The starting design was a 63-residue minibinder against an isochorismatase from Cytophagales.

Target: MKALLIIDMQNGCLLPYTRRHDTPGVIGRINSLSEKFRLKKYPVIFIQHDGTAENELFPQTNDWALVADLVNHPSDILISKTAQDSFYQTSLQQTLSGFGITEIYITGSAADFCVDTTIKSALSKDYKITVISDCHTTEDKANLPAKTLIAYYNWIWSALAPTKYKVSVIKAAEFEE

Starting design: SSSSSFTEEERERVKRKFRESLERLNEGNEDGGSSVYLDEEEIELVVDLYLEEKERNPSLQLR

Backbone model:
Amino acid sequence: MKALLIIDMQNGCLLPYTRRHDTPGVIGRINSLSEKFRLKKYPVIFIQHDGTAENELFPQTNDWALVADLVNHPSDILISKTAQDSFYQTSLQQTLSGFGITEIYITGSAADFCVDTTIKSALSKDYKITVISDCHTTEDKANLPAKTLIAYYNWIWSALAPTKYKVSVIKAAEFEE
Amino acid sequence: SSSSSFTEEERERVKRKFRESLERLNEGNEDGGSSVYLDEEEIELVVDLYLEEKERNPSLQLR
């Protein structure tokens, strides 16, 4: 049983779309994947960061809301988190267990923060993890372009020592239902 | 910071593996936005970052 995680694709994180690498393309590819998951009756799970402790991304504000171009459906699951790790003090693990999920497909933002942390947390919980290499994004850091960081993280994830499973990194186009 | 524990041969092997990995992820992309192209300096930077991480985490495995 497979689930799709879509991490922190919120207005305050992504707007304007020029802020992060290829945000329109990432959204489009995520929407294509989420449609495939819904057709197979696999759960689609949106994670939204509640940034109240950081004085940002306050729940129910425009900044906190999912970006409008991201397709969601009433059957989709919304989970709020307060840490970089999507599992930390959330219902995510309980939700995955309730659906009998052992296989997680990870997308969202930012590659070098919440996405990275969630991947490593899931790996430690013996989930089979597939990262979609062109469905995450980040912003430039000082002398590190966003595209360089995205390439580095896709590679580092593929090189992580396994727990029960080794992390798989594939393109959206390589997803097989 | 650079570590002298990695030979030039090992560095070139790591760089080659990264280029192959990146090339595979760029292959056949109909959407030009999904491809990532790095210049020589960016590739060297990625290899530096990986080798620094490998020193902290020796269990990293090349694909």

All structures and outcomes here were computed, with the effect of each substitution inferred from a predicted interface and never measured.

The binder laid two helices across a helical stretch of the target. Its Val14, Phe18, Val46, Tyr50 and Leu62 surrounded the target's Trp155, while its Leu45 and Leu49 met Leu144 and Tyr152. The loop between the binder's helices ran past target Lys147, which formed a salt bridge with binder Glu42, and the binder's tail lay along the target's Ile156, Ala159 and Leu160.

The first variant combined Ser21 to Asn, Glu27 to Arg, Glu42 to Gln and Leu49 to Asn, and was a far poorer predicted binder than the start. It could not be placed reliably on the target. Gln lacks the charge with which Glu42 had paired with target Lys147, and Asn is a polar replacement for a leucine that had covered target Tyr152. Either could have mattered, but neither was isolated.

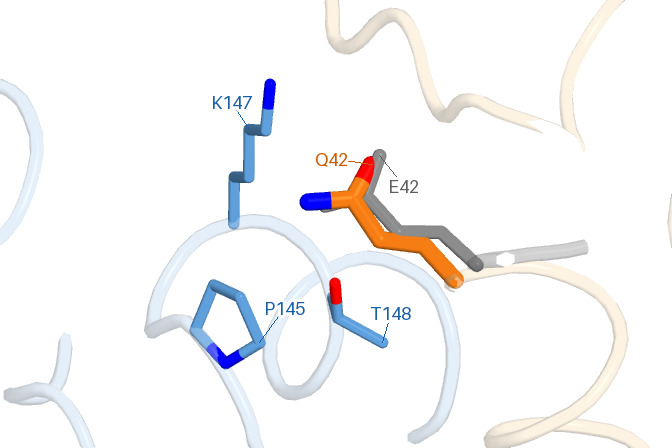
Glu42 to Gln near the target's Pro145, Lys147 and Thr148, with the old side chain gray, the new one orange and target residues blue. Here and below, any dashes link polar atoms that lie close in one sampled model; some don't hold up in repeat predictions, and the text doesn't count them.

Glu27 to Asp with Glu42 to Arg was predicted to be severely damaging, and again no dependable binding mode emerged. Glu27 had bonded to target Lys171 through its backbone, which Asp could in principle also do. The likelier culprit was Arg42, which replaced the partner of target Lys147 with a like charge.

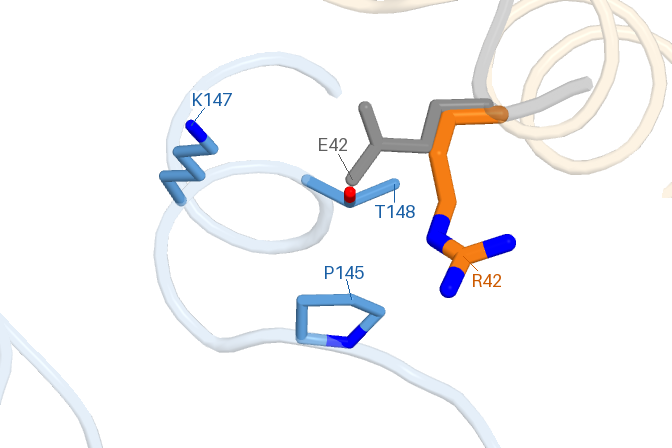
Glu42 to Arg beside the target's Pro145, Lys147 and Thr148.

Leu22 to Glu and Leu45 to Val together were expected to reduce affinity sharply. Position 22 lost its faint contact with target Ala151, and the shorter Val45 rested against Thr148 instead of Leu144. The binder also lost contacts with the target's Ser133 and Lys171, suggesting a wider shift. The start remained the running best.

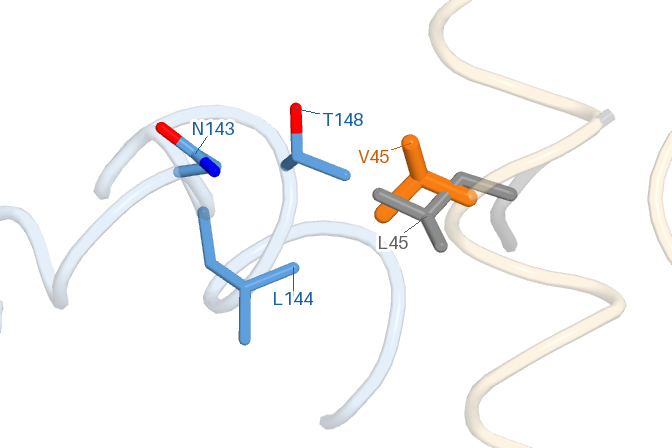
Leu45 to Val with the target's Asn143, Leu144 and Thr148.

Val36 to Ile, made alone, was expected to help. In the binder's central loop, valine had leaned on target Lys147, and isoleucine kept that contact while also reaching Ile150. Its extra methyl group probably buried more nonpolar surface. This variant became the running best.

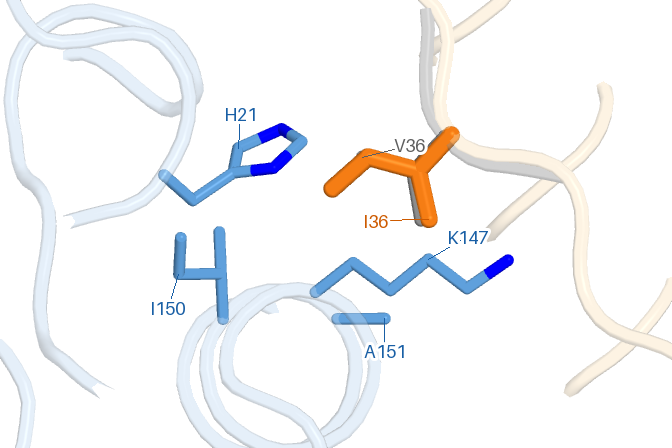
Val36 to Ile among the target's His21, Lys147, Ile150 and Ala151.

The next variant carried Phe18 to Tyr, Leu38 to Asn, Leu45 to Asp and Arg63 to Gln, and was expected to hurt badly. Its position on the target was uncertain. The leucines had sat against the target's Lys147 and Leu144, and Phe18 against Ala151 and Trp155. Polar groups are costly to bury at such sites, a plausible explanation for the group as a whole.

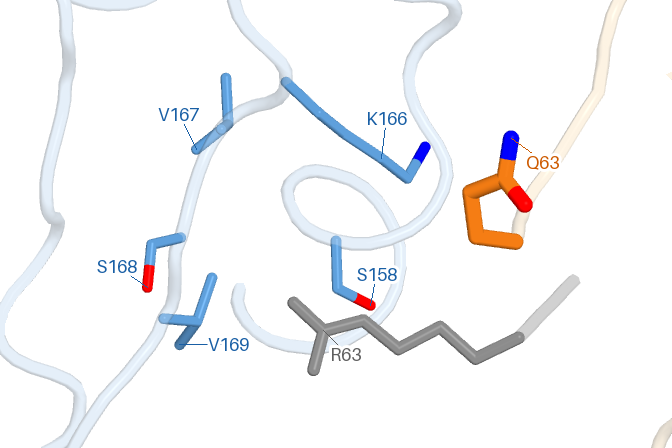
Arg63 to Gln, with the variant laid onto the earlier design's pose, near the target's Ser158, Lys166 and Val167.

Phe18 to Met was predicted to be tolerated, with no clear gain. Methionine stayed against target Trp155 but gave up Ala151, while binder Asn29 gained a hydrogen bond to target Lys171. A long, flexible nonpolar side chain could apparently stand in for the ring. The running best kept Phe18.

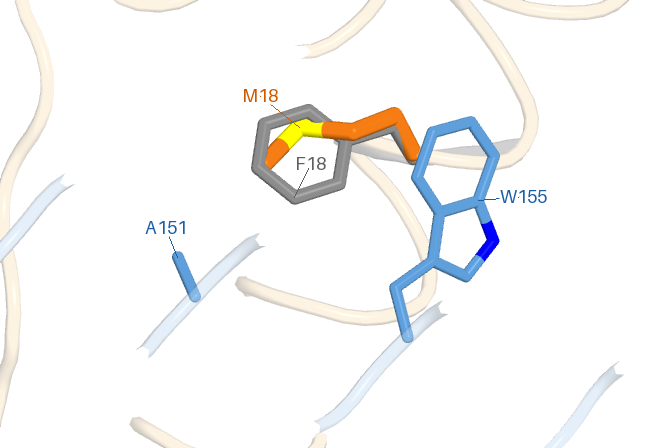
Phe18 to Met beside the target's Ala151 and Trp155.

Arg24 to Lys, Leu45 to Ile, Val46 to Ala and Leu60 to Arg together gave a poorer predicted binder. Lys24 lost arginine's hydrogen bond to the backbone of target Val169 and its salt bridge with Glu174. Ile45 only grazed target Leu144, Ala46 kept Tyr152 but no longer reached Trp155, and Arg60 left the nonpolar patch of Ile156, Ala159 and Leu160. Every substitution gave something up, so the blame could not be divided.

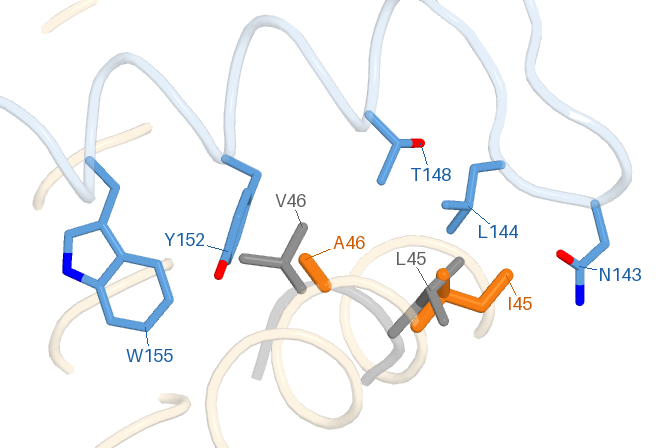
Val46 to Ala and Leu45 to Ile facing the target's Leu144, Thr148, Tyr152 and Trp155.

Asn29 to Asp was expected neither to help nor to hurt. An acid might have paired with target Lys171, but like the asparagine it only brushed that residue. Small gains and losses elsewhere seemed to balance, and the substitution was not kept.

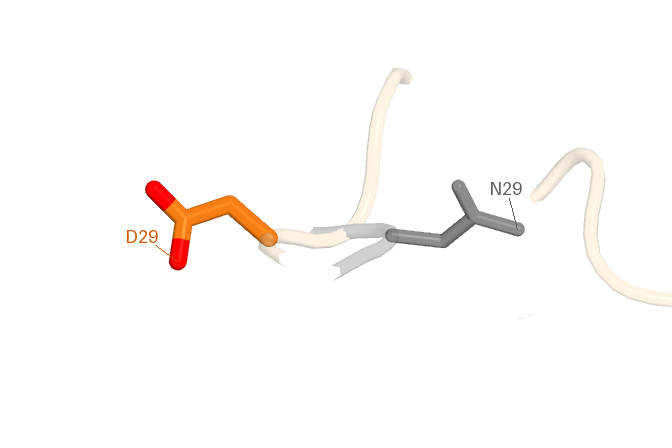
Asn29 to Asp, with the old binder laid onto the new pose and no target residue close enough to draw.

Ser21 to Phe with Leu22 to Gln was expected to enhance affinity. The small serine in the binder's first helix had scarcely reached target Trp155, whereas the phenyl ring nestled against Asn154, Trp155, Ser158 and Val169. Position 22 stayed at the margin of target Ala151. The contacts pointed to Phe21 filling unused space, although it was not tested alone. Both substitutions joined the running best.

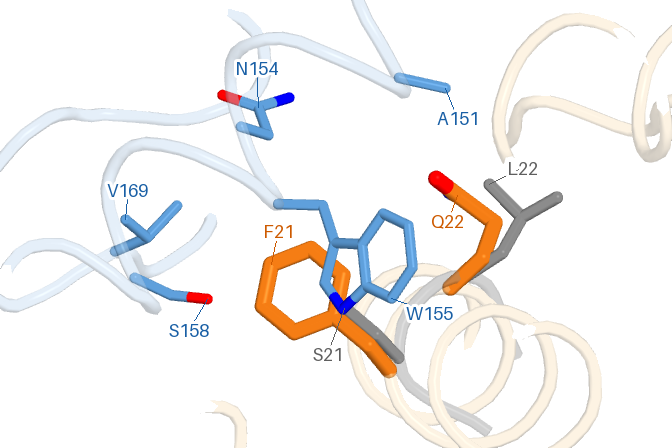
Ser21 to Phe and Leu22 to Gln with the target's Ala151, Asn154, Trp155, Ser158 and Val169.

Glu53 to Ala was predicted to be damaging. The glutamate, in the binder's second helix, had lain against target Ile156, while alanine managed only a slight touch on Tyr152. A charged residue can contribute through its methylene groups, and the loss of that cover probably explained the result.

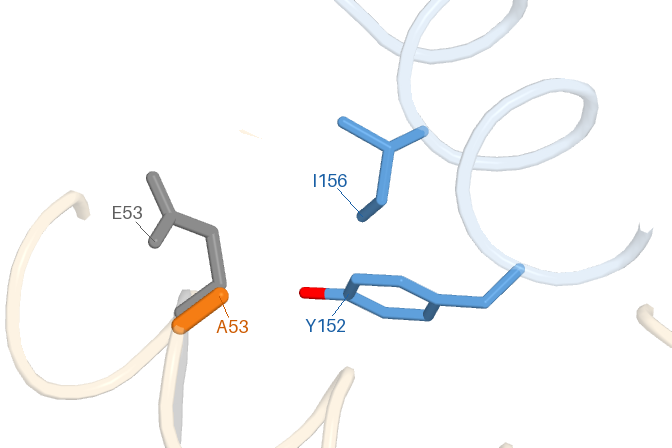
Glu53 to Ala near the target's Tyr152 and Ile156.

Asp31 to Glu left predicted affinity about where it was and was not adopted. The starting salt bridge from binder Asp31 to target Arg29 had already faded to a glancing contact in the running best. Glutamate found no lasting partner, but there was seemingly little to lose.

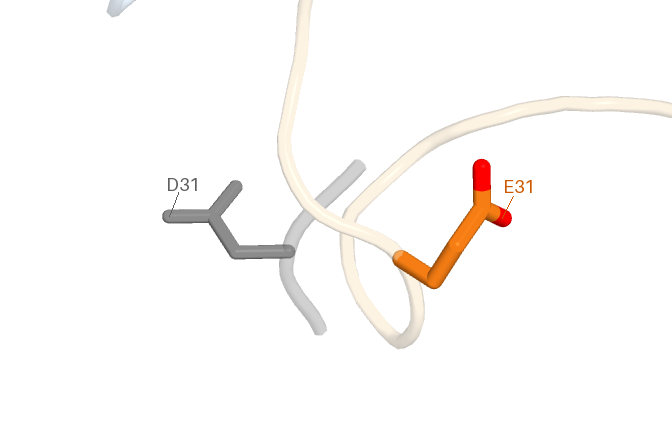
Asp31 to Glu, with the old binder laid onto the new pose and no target residue near enough to show.

A variant with Phe21 to Tyr, Ile36 to Met, Val46 to Asn and Gln61 to Leu was a much poorer predicted binder, with no trustworthy placement. Tyr21 added a hydroxyl to a closely surrounded ring, Met36 reshaped the contact with target Ile150, and Asn46 put an amide where valine had met the target's Tyr152 and Trp155. Burying polar groups may have been the problem. Gln61 had bonded to target Ala159 through its backbone, making its replacement a less obvious cause.

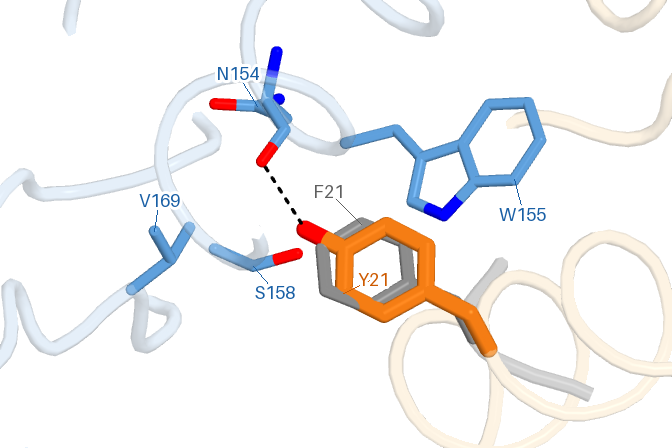
Phe21 to Tyr among the target's Asn154, Trp155, Ser158 and Val169.

Arg13 to Glu, Val14 to Ala, Tyr37 to Phe and Arg63 to Gln were together predicted to be advantageous. Position 13 stayed off the target, Ala14 loosened its contact with target Trp155, and Phe37 preserved the backbone hydrogen bond to Lys147. Gln63 settled against target Lys166, where arginine had made no stable contact. Removing a positive charge near that lysine may have helped, but the contacts explained the gain only partly. All four were carried into the running best.

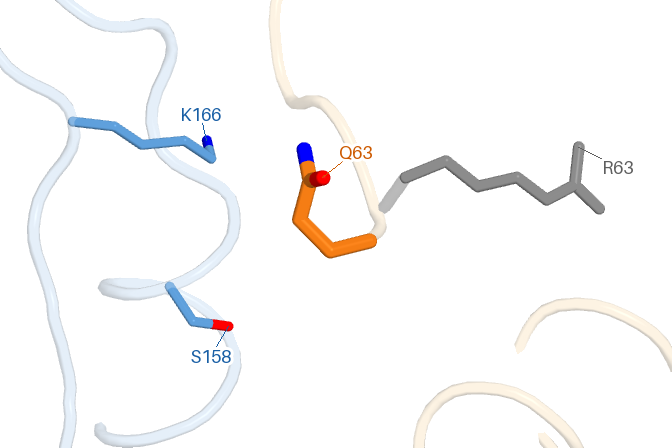
Arg63 to Gln beside the target's Ser158 and Lys166.

Leu25 to Tyr, Asn26 to Ser, Leu45 to Ile and Gln61 to Ile were collectively expected to reduce affinity. Tyr25 left target Ser133 for Val169, Ile170 and Lys171, hydrogen bonding to the Val169 backbone. Meanwhile binder Phe21 lost Val169, and binder Ser34 and Phe37 lost their hydrogen bonds. Ser26 drifted clear of the target, Ile45 moved from Leu144 to Thr148, and Ile61 kept its backbone bond. The new contacts seem not to have repaid the lost ones.

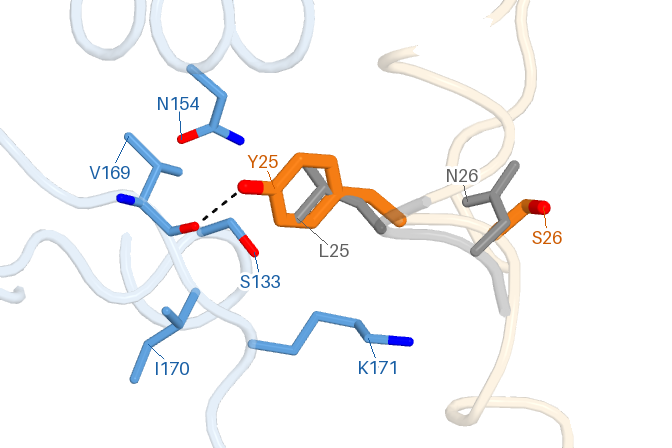
Leu25 to Tyr and Asn26 to Ser with the target's Ser133, Val169, Ile170 and Lys171.

Phe18 to Val with Ser34 to Tyr was predicted to be highly damaging. Val18 kept target Trp155 but lost Ala151, and Tyr34 lay against target Asp134 without serine's hydrogen bond. Binder Val46 also parted from Trp155. Since Met18 had lost Ala151 harmlessly, that loss alone was an unlikely cause. Valine's smaller size or the bulk of Tyr34 could have been responsible.

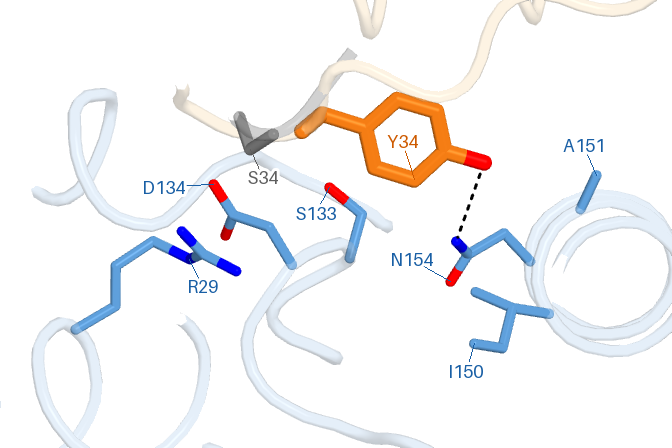
Ser34 to Tyr near the target's Arg29, Ser133, Asp134 and Ile150.

Ala14 to Phe with Phe37 to Trp was expected to hurt. Despite its size, Phe14 still only skimmed target Trp155, and Trp37 lost the backbone hydrogen bond to Lys147. Binder Glu27 and Asn29 also let go of target Lys171, so the added bulk may have unsettled the central loop.

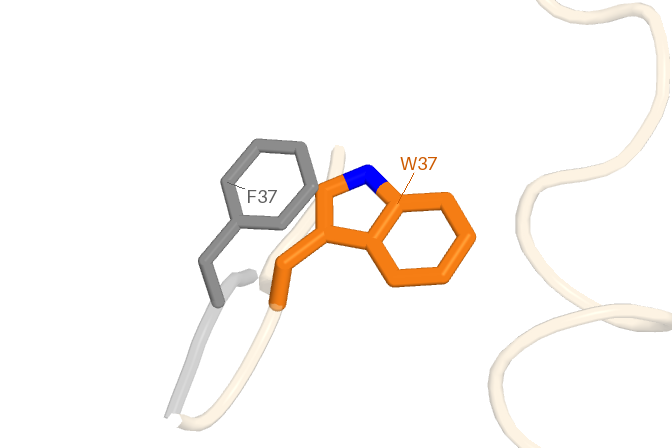
Phe37 to Trp, with no target residue close enough to draw.

The best design overall carried Arg13 to Glu, Val14 to Ala, Ser21 to Phe, Leu22 to Gln, Val36 to Ile, Tyr37 to Phe and Arg63 to Gln. It was a far better predicted binder than the start, with a confidently modelled interface.

Final design: SSSSSFTEEEREEAKRKFREFQERLNEGNEDGGSSIFLDEEEIELVVDLYLEEKERNPSLQLQ

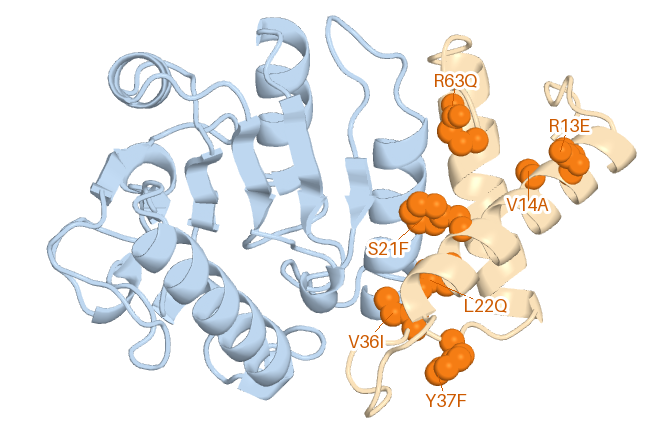
The whole final complex, with the target pale blue, the binder pale orange and side chains that differ from the start as orange spheres.

The predictions favored a binder that enclosed the target's Trp155 and its neighbors in nonpolar side chains: Phe or Met at binder position 18, Phe at 21, Val46, Tyr50 and Leu62. Along the same face, they favored Ile36 against target Ile150, leucines at 45, 49 and 60, and a side chain at 53 long enough to reach target Ile156. The best design also held an acid at 42 opposite target Lys147, a small hydrogen-bonding Ser34 at target Asp134, a neutral Gln63 beside target Lys166, and backbone bonds from positions 27, 37 and 61.

The predictions disfavored shortening Glu53 to Ala. Less certainly, because these substitutions came in groups, they argued against removing or reversing the charge at 42, burying polar groups in the nonpolar patch, replacing Leu45 even with Val or Ile, and enlarging positions 25, 34 or 37 at the expense of existing contacts.